The target was a DUF2795 domain-containing protein from Micromonosporaceae.

Target sequence: MAVTDDLRELTEFLDAAYDAQERLSSGDLQRRAIAADLPAEALTRIDALPEGEYAQDEATEALRSL

Starting nanobody, numbered sequentially along the chain: QWQLVESGGGLVQAGGSLRLSCTASGFTLSNYQVGWYRQTAGNEREWVAIITFDGRTSYADSVKGRFTISRDNAKNTVYLQMNSLKPEDTAVYYCAARLPLRRGDEHWGQGTPVTVSS

Computed backbone of the complex, before any changes:
């Protein structure tokens, strides 16, 4: 239940973040996630994202393994 | 005042091993997430491995099973053990550190070159 809710909120966060942009930096994603008041598990995962530039599918894949 | 210094790079034959070190001076690394990145000429810097302040690790697919990141907080140092090296691992390797939740600036070392010859 909680894992499914975290994935849903993370997916919704990513959908919103990429609505107007194809690529975002790890820093931009992380700053937006902090401001978005995500659940602690989702925020912890995004915060671990390595430095780089990500398309949405790349970010989704990286976050799955974090 | 603060510095990150990489060491341990050099020339090695394919199939060989190297251990890179990233040592902090002027600040305590234990609260930092640390990552190793590498860059070849004409390409963007790419992520290799990360270790969080609480010890969680993750690796790029190209190095999984061959590279291991670890930290020794008593020595203020993070390591990258590189085994089964391939010529495509040839790059300048950088370590970078930042606090969780991006509290402060990230810090980068100056890099240590690694050459893997066939």
């Amino acid at each position: 239940m909680a894992v499914t809710d975290d994935l849903r909120e993370l997916t919704e966060f990513l959908d919103a973040a990429y609505d107007a942009q194809e690529r975002l930096s790890s820093g931009d994603l992380q700053r937006r996630a902090i401001a978005a008041d995500l659940p602690a598990e989702a925020l912890t995962r995004i915060d671990a994202l390595p430095e780089g530039e990500y398309a949405q599918d790349e970010a989704t894949e990286a976050l799955r393994s974090l | 005042q603060w510095q990150l210094v990489e060491s341990g790079g050099g020339l090695v034959q394919a199939g060989g091993s190297l251990r890179l070190s990233c040592t902090a001076s002027g600040f305590t690394l234990s609260n930092y997430q640390v990552g190793w990145y590498r860059q070849t000429a004409g390409n963007e810097r790419e992520w290799v491995a990360i270790i969080t302040f609480d010890g969680r690790t993750s690796y790029a697919d190209s190095v999984k099973g061959r590279f291991t990141i670890s930290r020794d907080n008593a020595k203020n140092t993070v390591y990258l053990q590189m085994n089964s090296l391939k010529p495509e691992d040839t790059a300048v390797y950088y370590c970078a550190a930042r606090l969780p939740l991006r509290r402060g600036d990230e810090h980068w070392g100056q890099g240590t070159p690694v050459t893997v010859s066939s």

All structures and effects on binding here were predicted by computer, and none was measured.

Arg98Lys, placed in the starting nanobody, seemed unfavorable to predicted binding. In that parent, Arg98 of the CDR3 loop formed salt bridges with the target's Asp47 and Glu51 and hydrogen bonded to the Asp47 backbone. The lysine variant could not be placed reliably on the target, suggesting that positive charge alone could not replace arginine's broad hydrogen-bonding tip.

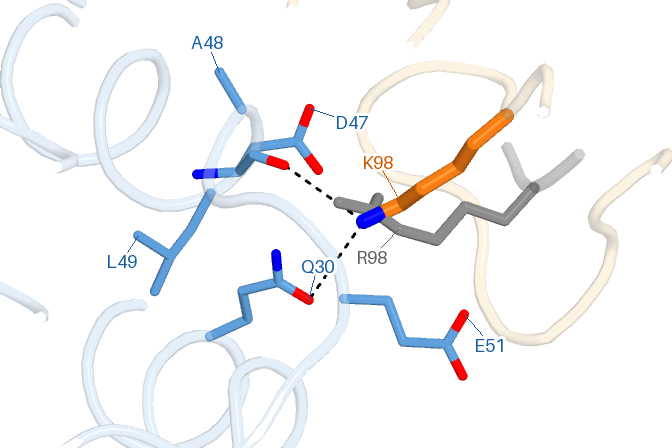
Arg98Lys near target Asp47 and Glu51, with the old side chain in gray, the new one in orange and target residues in blue. Dashes in these pictures mark polar contacts in a single prediction; some don't hold up in repeat predictions, and the text doesn't count them.

Per the model, Gln33Asn + Arg56Phe probably impaired recognition severely. Gln33 in CDR1 had rested against target Ala48, while Arg56 in CDR2 grazed target Thr44 and Leu66. The variant had no dependable binding pose, so the shorter amide, the new aromatic ring or both could have been responsible.

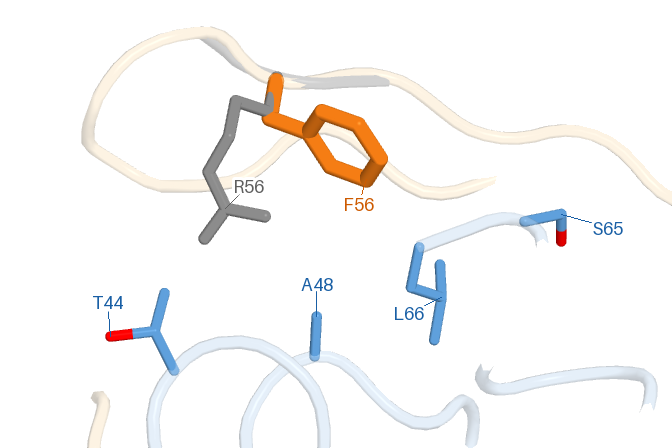
Arg56Phe near target Thr44 and Leu66, with the variant overlaid on the parent's pose.

With Gln33Arg + Thr52Met, the modelled complex seemed much more loosely bound. Gln33 and, more faintly, CDR2's Thr52 had both touched target Ala48. Longer side chains may have crowded that small residue, but the variant's placement was too uncertain to tell.

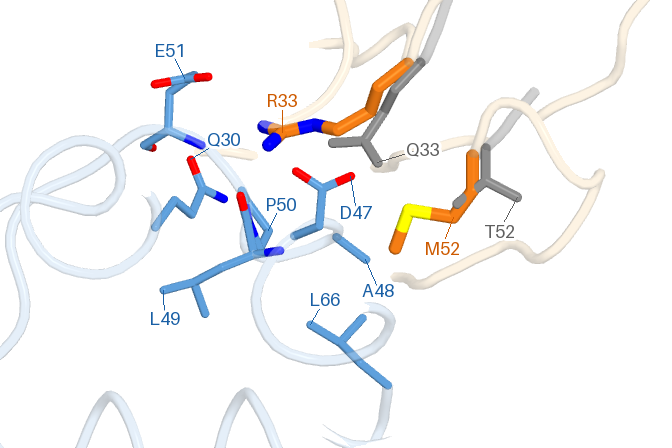
Gln33Arg + Thr52Met overlaid on the parent's pose, around target Asp47, Ala48 and Pro50.

Ser58Arg + Arg102Glu appeared strongly unfavorable to computed binding. Ser58 in CDR2 had contacted target Leu66. Arg102 in CDR3 had lain against target Gly27, hydrogen bonded to Gln30 and paired with Glu51, though close to the positive Arg31. No convincing pose emerged, leaving charge reversal near Glu51 and bulk near Leu66 as possible causes.

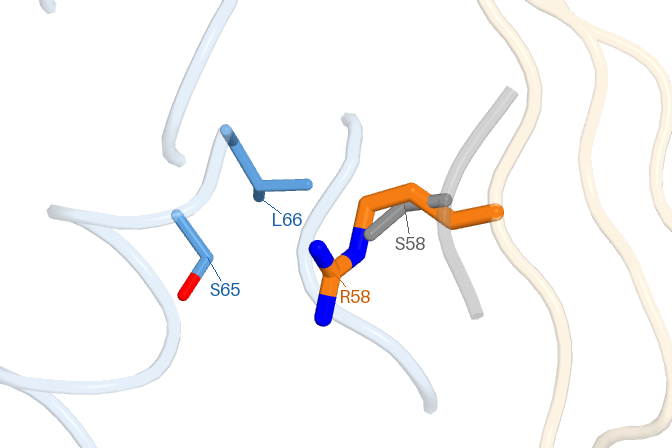
Ser58Arg beside target Ser65 and Leu66.

According to the model, Arg103Pro + Glu106Asn probably enhanced recognition, and this variant became the parent. Both changes were in CDR3. Arg103 had made no steady contact, whereas proline nestled against the target helix at Gly27, Gln30, Arg31 and Ile34. Glu106 had sat near the similarly negative target Glu51, whereas neutral asparagine touched it and formed a hydrogen bond. Added packing and relief of repulsion could each have helped.

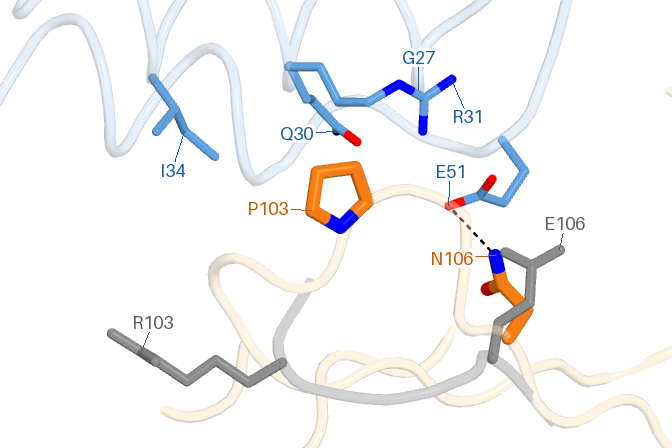
Arg103Pro + Glu106Asn with target Gly27, Gln30, Arg31, Ile34 and Glu51, the earlier binder overlaid on the new pose.

With Arg98Glu in this new parent, the predicted complex seemed far looser. The change put a negative side chain where arginine had bridged the target's negative Asp47 and Glu51. Repulsion was a plausible cause, although there was no trustworthy pose to inspect.

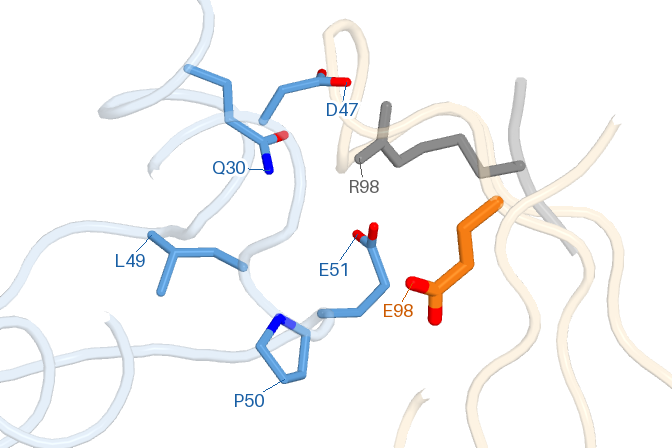
Arg98Glu overlaid on the parent's pose, near target Asp47 and Glu51.

Leu101Gln + Arg102Ser seemed to work against binding in the prediction. In CDR3, glutamine kept Leu101's backbone hydrogen bond to target Asp47 but lost its packing against Leu43 and Asp47. Arg102 only brushed Asp47 in this parent, as did serine. The contacts therefore pointed toward the missing hydrophobic side chain, though the changes were not tested separately.

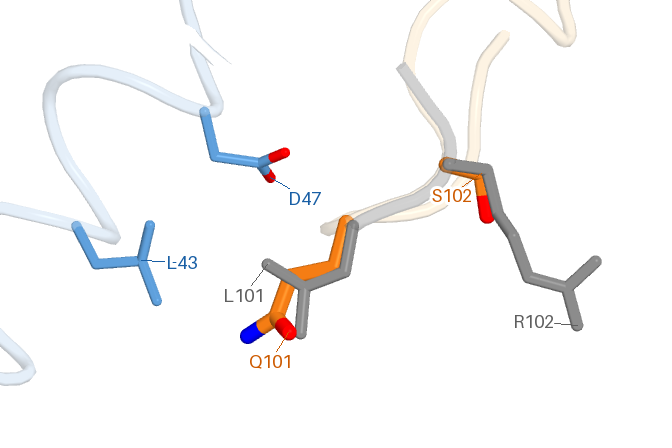
Leu101Gln + Arg102Ser beside target Leu43 and Asp47.

The model suggested that Ile50Phe impaired recognition. This CDR2 isoleucine had touched target Ala48, Pro50 and Leu66, while phenylalanine retained only Ala48. The binder's Gln33 also lost its hold on Ala48 and hydrogen bonded to target Asp47 instead. The rigid ring apparently fitted less well and disturbed a neighbor.

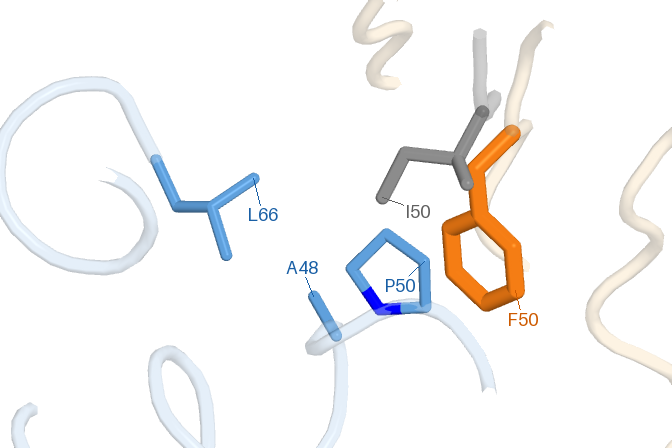
Ile50Phe among target Ala48, Pro50 and Leu66.

With Ile50Phe + Pro103Arg, the complex was predicted to be much more loosely bound. The variant repeated the phenylalanine, removed proline from the target helix and no longer settled into a reliable pose. Since it fell further than Ile50Phe alone, Pro103 probably contributed in its own right.

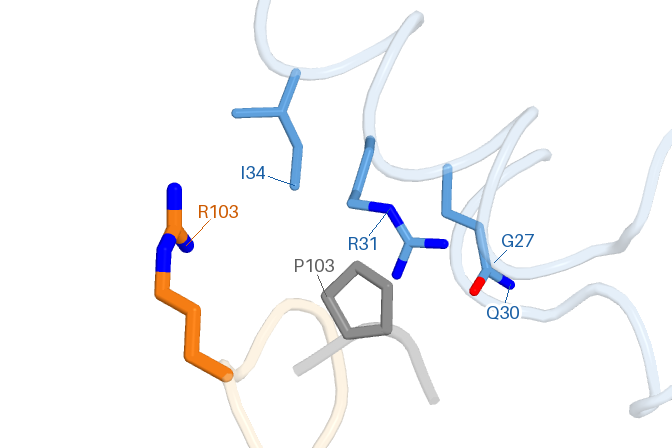
Pro103Arg overlaid on the parent's pose, by target Gly27, Gln30, Arg31 and Ile34.

Gln33His seemed favorable to predicted binding and was carried forward. In the parent, glutamine had leaned on target Ala48 and hydrogen bonded to its backbone. Histidine made both kinds of contact with Asp47 instead. As the only change, it earned the credit, perhaps because its ring offered a flat packing surface and a hydrogen bond donor suited to an acidic partner.

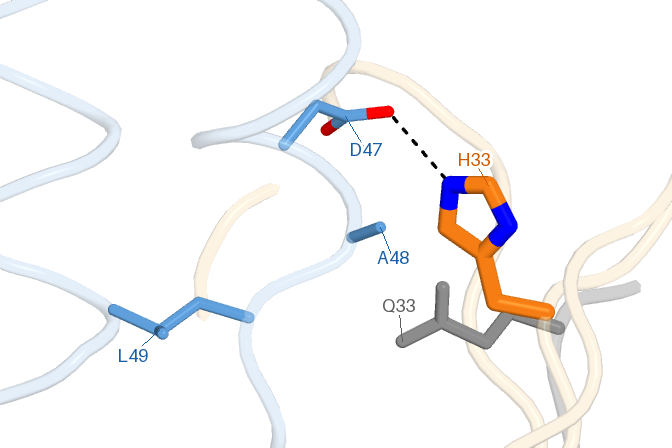
Gln33His next to target Asp47, Ala48 and Leu49.

Per the model, Thr52Val + Ser58Leu probably improved recognition, and both changes joined the parent. Valine packed against target Ala48, which threonine had hardly reached. Leucine gave up serine's hydrogen bond to target Ser65 but spread across Pro50, Ser65 and Leu66. Elsewhere, the binder's His33 gained contact with Ala48, and its Asp61 no longer sat close to the target's negative Glu61. Modest hydrophobic side chains seemed to suit this largely nonpolar patch.

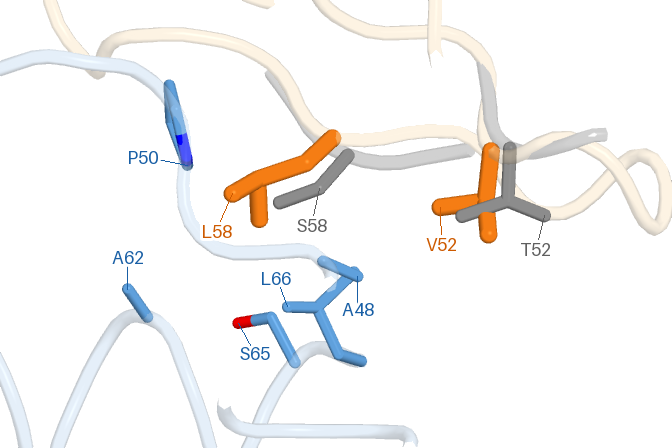
Thr52Val + Ser58Leu with target Ala48, Pro50, Ser65 and Leu66.

With Val52Phe + Arg56Leu, the computed complex looked far less tightly bound. Phenylalanine still touched target Ala48, but the binder's His33 lost its packing against Asp47 and Ala48, possibly displaced by the ring. Arg56 had hydrogen bonded to the backbone of target Leu66 despite lying near the positive Arg45, and leucine made no lasting contact. Either loss could have mattered.

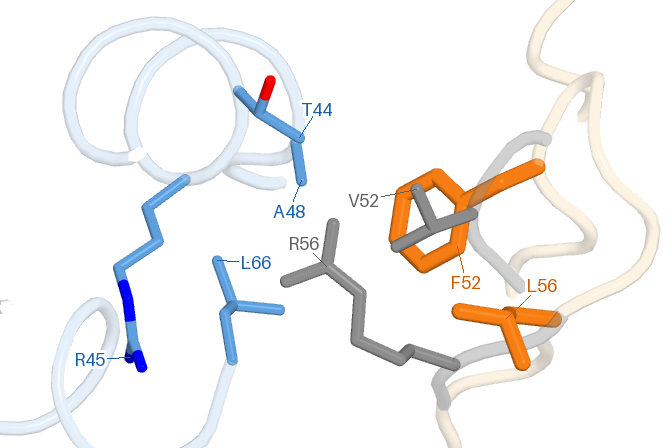
Val52Phe + Arg56Leu near target Arg45, Ala48 and Leu66.

Arg98Tyr + Leu101Ile appeared highly unfavorable to modelled binding. Tyrosine lacked the charge behind arginine's salt bridges to target Asp47 and Glu51, and isoleucine reshaped the side chain that had met Leu43. Without a credible pose, neither effect could be traced.

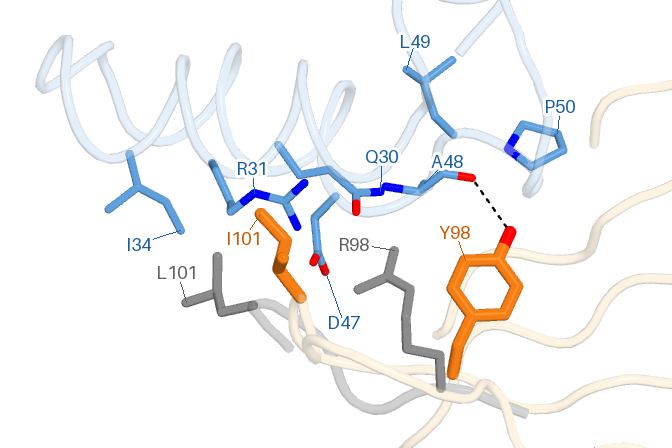
Arg98Tyr + Leu101Ile with target Gln30, Ile34 and Asp47.

By the model's estimate, Leu58Ile + Arg98Asn probably weakened recognition greatly. Isoleucine preserved leucine's contacts with target Pro50, Ser65 and Leu66, but asparagine had no stable hold on the target. The binder's Asn106 also stopped packing against target Glu51, and its Asp61 again approached target Glu61. Losing Arg98 was the likelier cause, given the earlier single changes there.

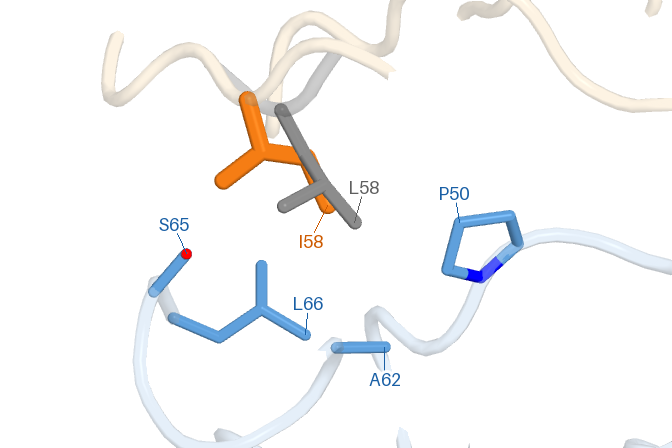
Leu58Ile beside target Pro50, Ser65 and Leu66.

With Arg56Trp + Gly104Asp, the predicted complex seemed much looser. Tryptophan lay against target Leu66 but lacked arginine's hydrogen bond to its backbone. In CDR3, Gly104 had only skimmed target Glu51; aspartate gained a salt bridge to Arg31 while bringing negative charge near Glu51. The binder's Trp108 picked up contact with Glu51, and its His33 lost contact with target Ala48. The new interactions apparently did not cover the costs.

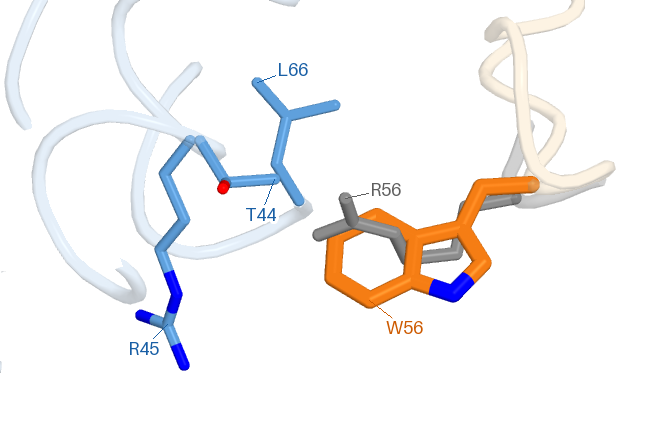
Arg56Trp near target Thr44, Arg45 and Leu66.

Ile50Met + Leu101Lys seemed very unfavorable to computed binding. Methionine maintained isoleucine's contact with target Pro50. Lysine, like glutamine before it, kept the backbone hydrogen bond to target Asp47 but lost the packing against Leu43 and Asp47. Target Glu51 also lost its salt bridge with the binder's Arg98 and its packing with Asn106, hinting at a wider disturbance of CDR3.

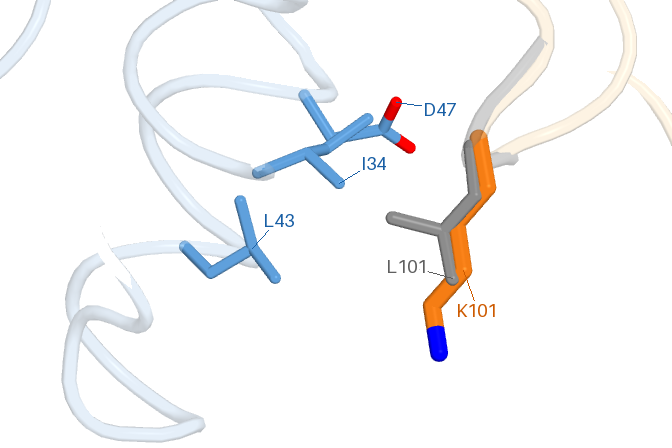
Leu101Lys by target Ile34, Leu43 and Asp47.

Per the model, Leu58Trp + Pro100Lys probably impaired recognition sharply. Leu58 had fitted against target Pro50, Ser65 and Leu66, while CDR3's Pro100 made only glancing contact with target Asp47. Tryptophan may have been too large, or proline may have held the loop in shape, but the pose was too doubtful for contacts to explain the result.

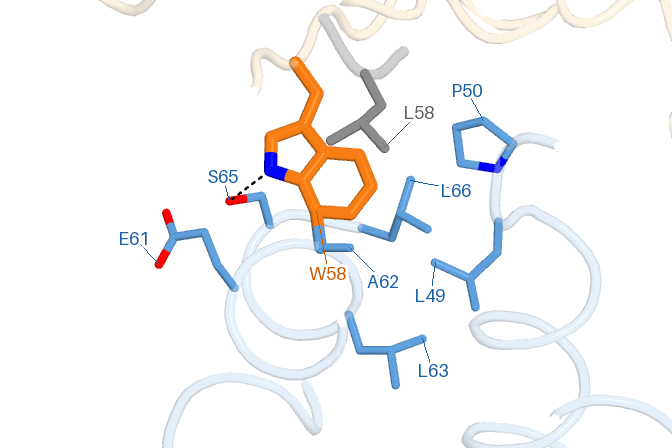
Leu58Trp with target Pro50, Ala62, Ser65 and Leu66.

With Arg98Thr, the modelled complex seemed far more weakly held. Threonine made no consistent target contact, so arginine's links to Asp47 and Glu51 were gone, and the binder's Asn106 lost its packing against Glu51. A short, neutral side chain apparently could not span this acidic site.

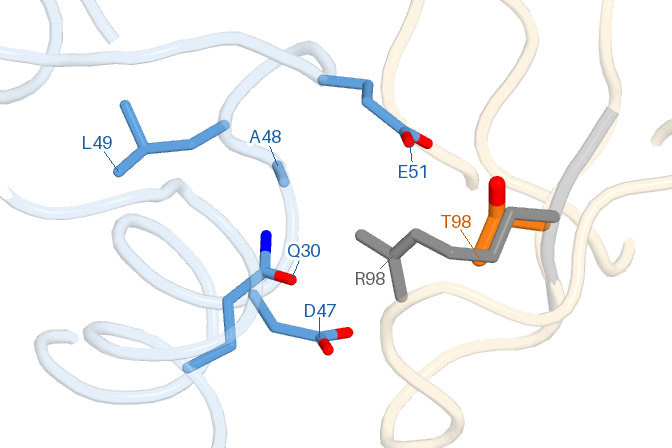
Arg98Thr near target Asp47 and Glu51.

The best design overall carried Gln33His + Thr52Val + Ser58Leu + Arg103Pro + Glu106Asn. It ranked far above the start in predicted binding, and its interface was modelled with confidence.

Final sequence: QWQLVESGGGLVQAGGSLRLSCTASGFTLSNYHVGWYRQTAGNEREWVAIIVFDGRTLYADSVKGRFTISRDNAKNTVYLQMNSLKPEDTAVYYCAARLPLRPGDNHWGQGTPVTVSS

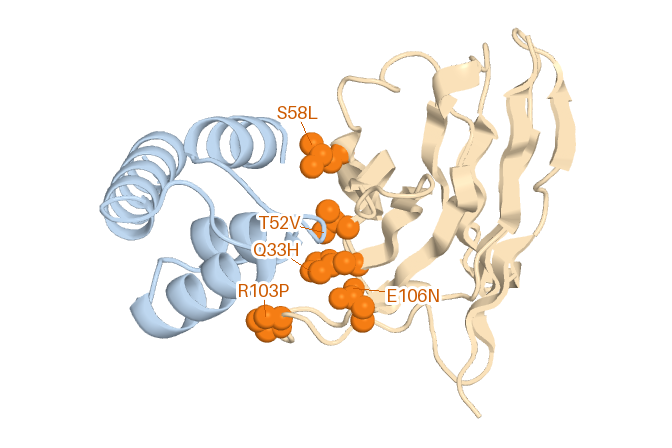
The whole final complex, with the target in pale blue, the binder in pale orange and side chains that differ from the start as orange spheres.

The predictions favored a binder organized around the target's acidic Asp47 and Glu51. The binder's Arg98 bridged them, and every variant that replaced it fared worse, even with lysine. Hydrogen-bonding partners surrounded it: His33 for Asp47, and Asn106 and the framework's Tyr37 for Glu51. Tyr37 was never varied, nor was Trp47, which rested on target Pro50, so their importance remained untested.

Around that polar center, the predictions favored compact nonpolar side chains. In CDR3, these were Leu101 against target Leu43 and Pro103 against the helix from Gly27 to Ile34. In CDR2, Ile50, Val52 and Leu58 together covered target Ala48, Pro50, Ser65 and Leu66, while Arg56 added a hydrogen bond to the Leu66 backbone.

The clearest things to avoid were replacing Arg98 and putting phenylalanine at binder position 50. With less certainty, because the changes came in pairs, the predictions also disfavored negative charge near target Glu51, polar or charged side chains at binder position 101, and large aromatic rings at binder positions 52, 56 and 58.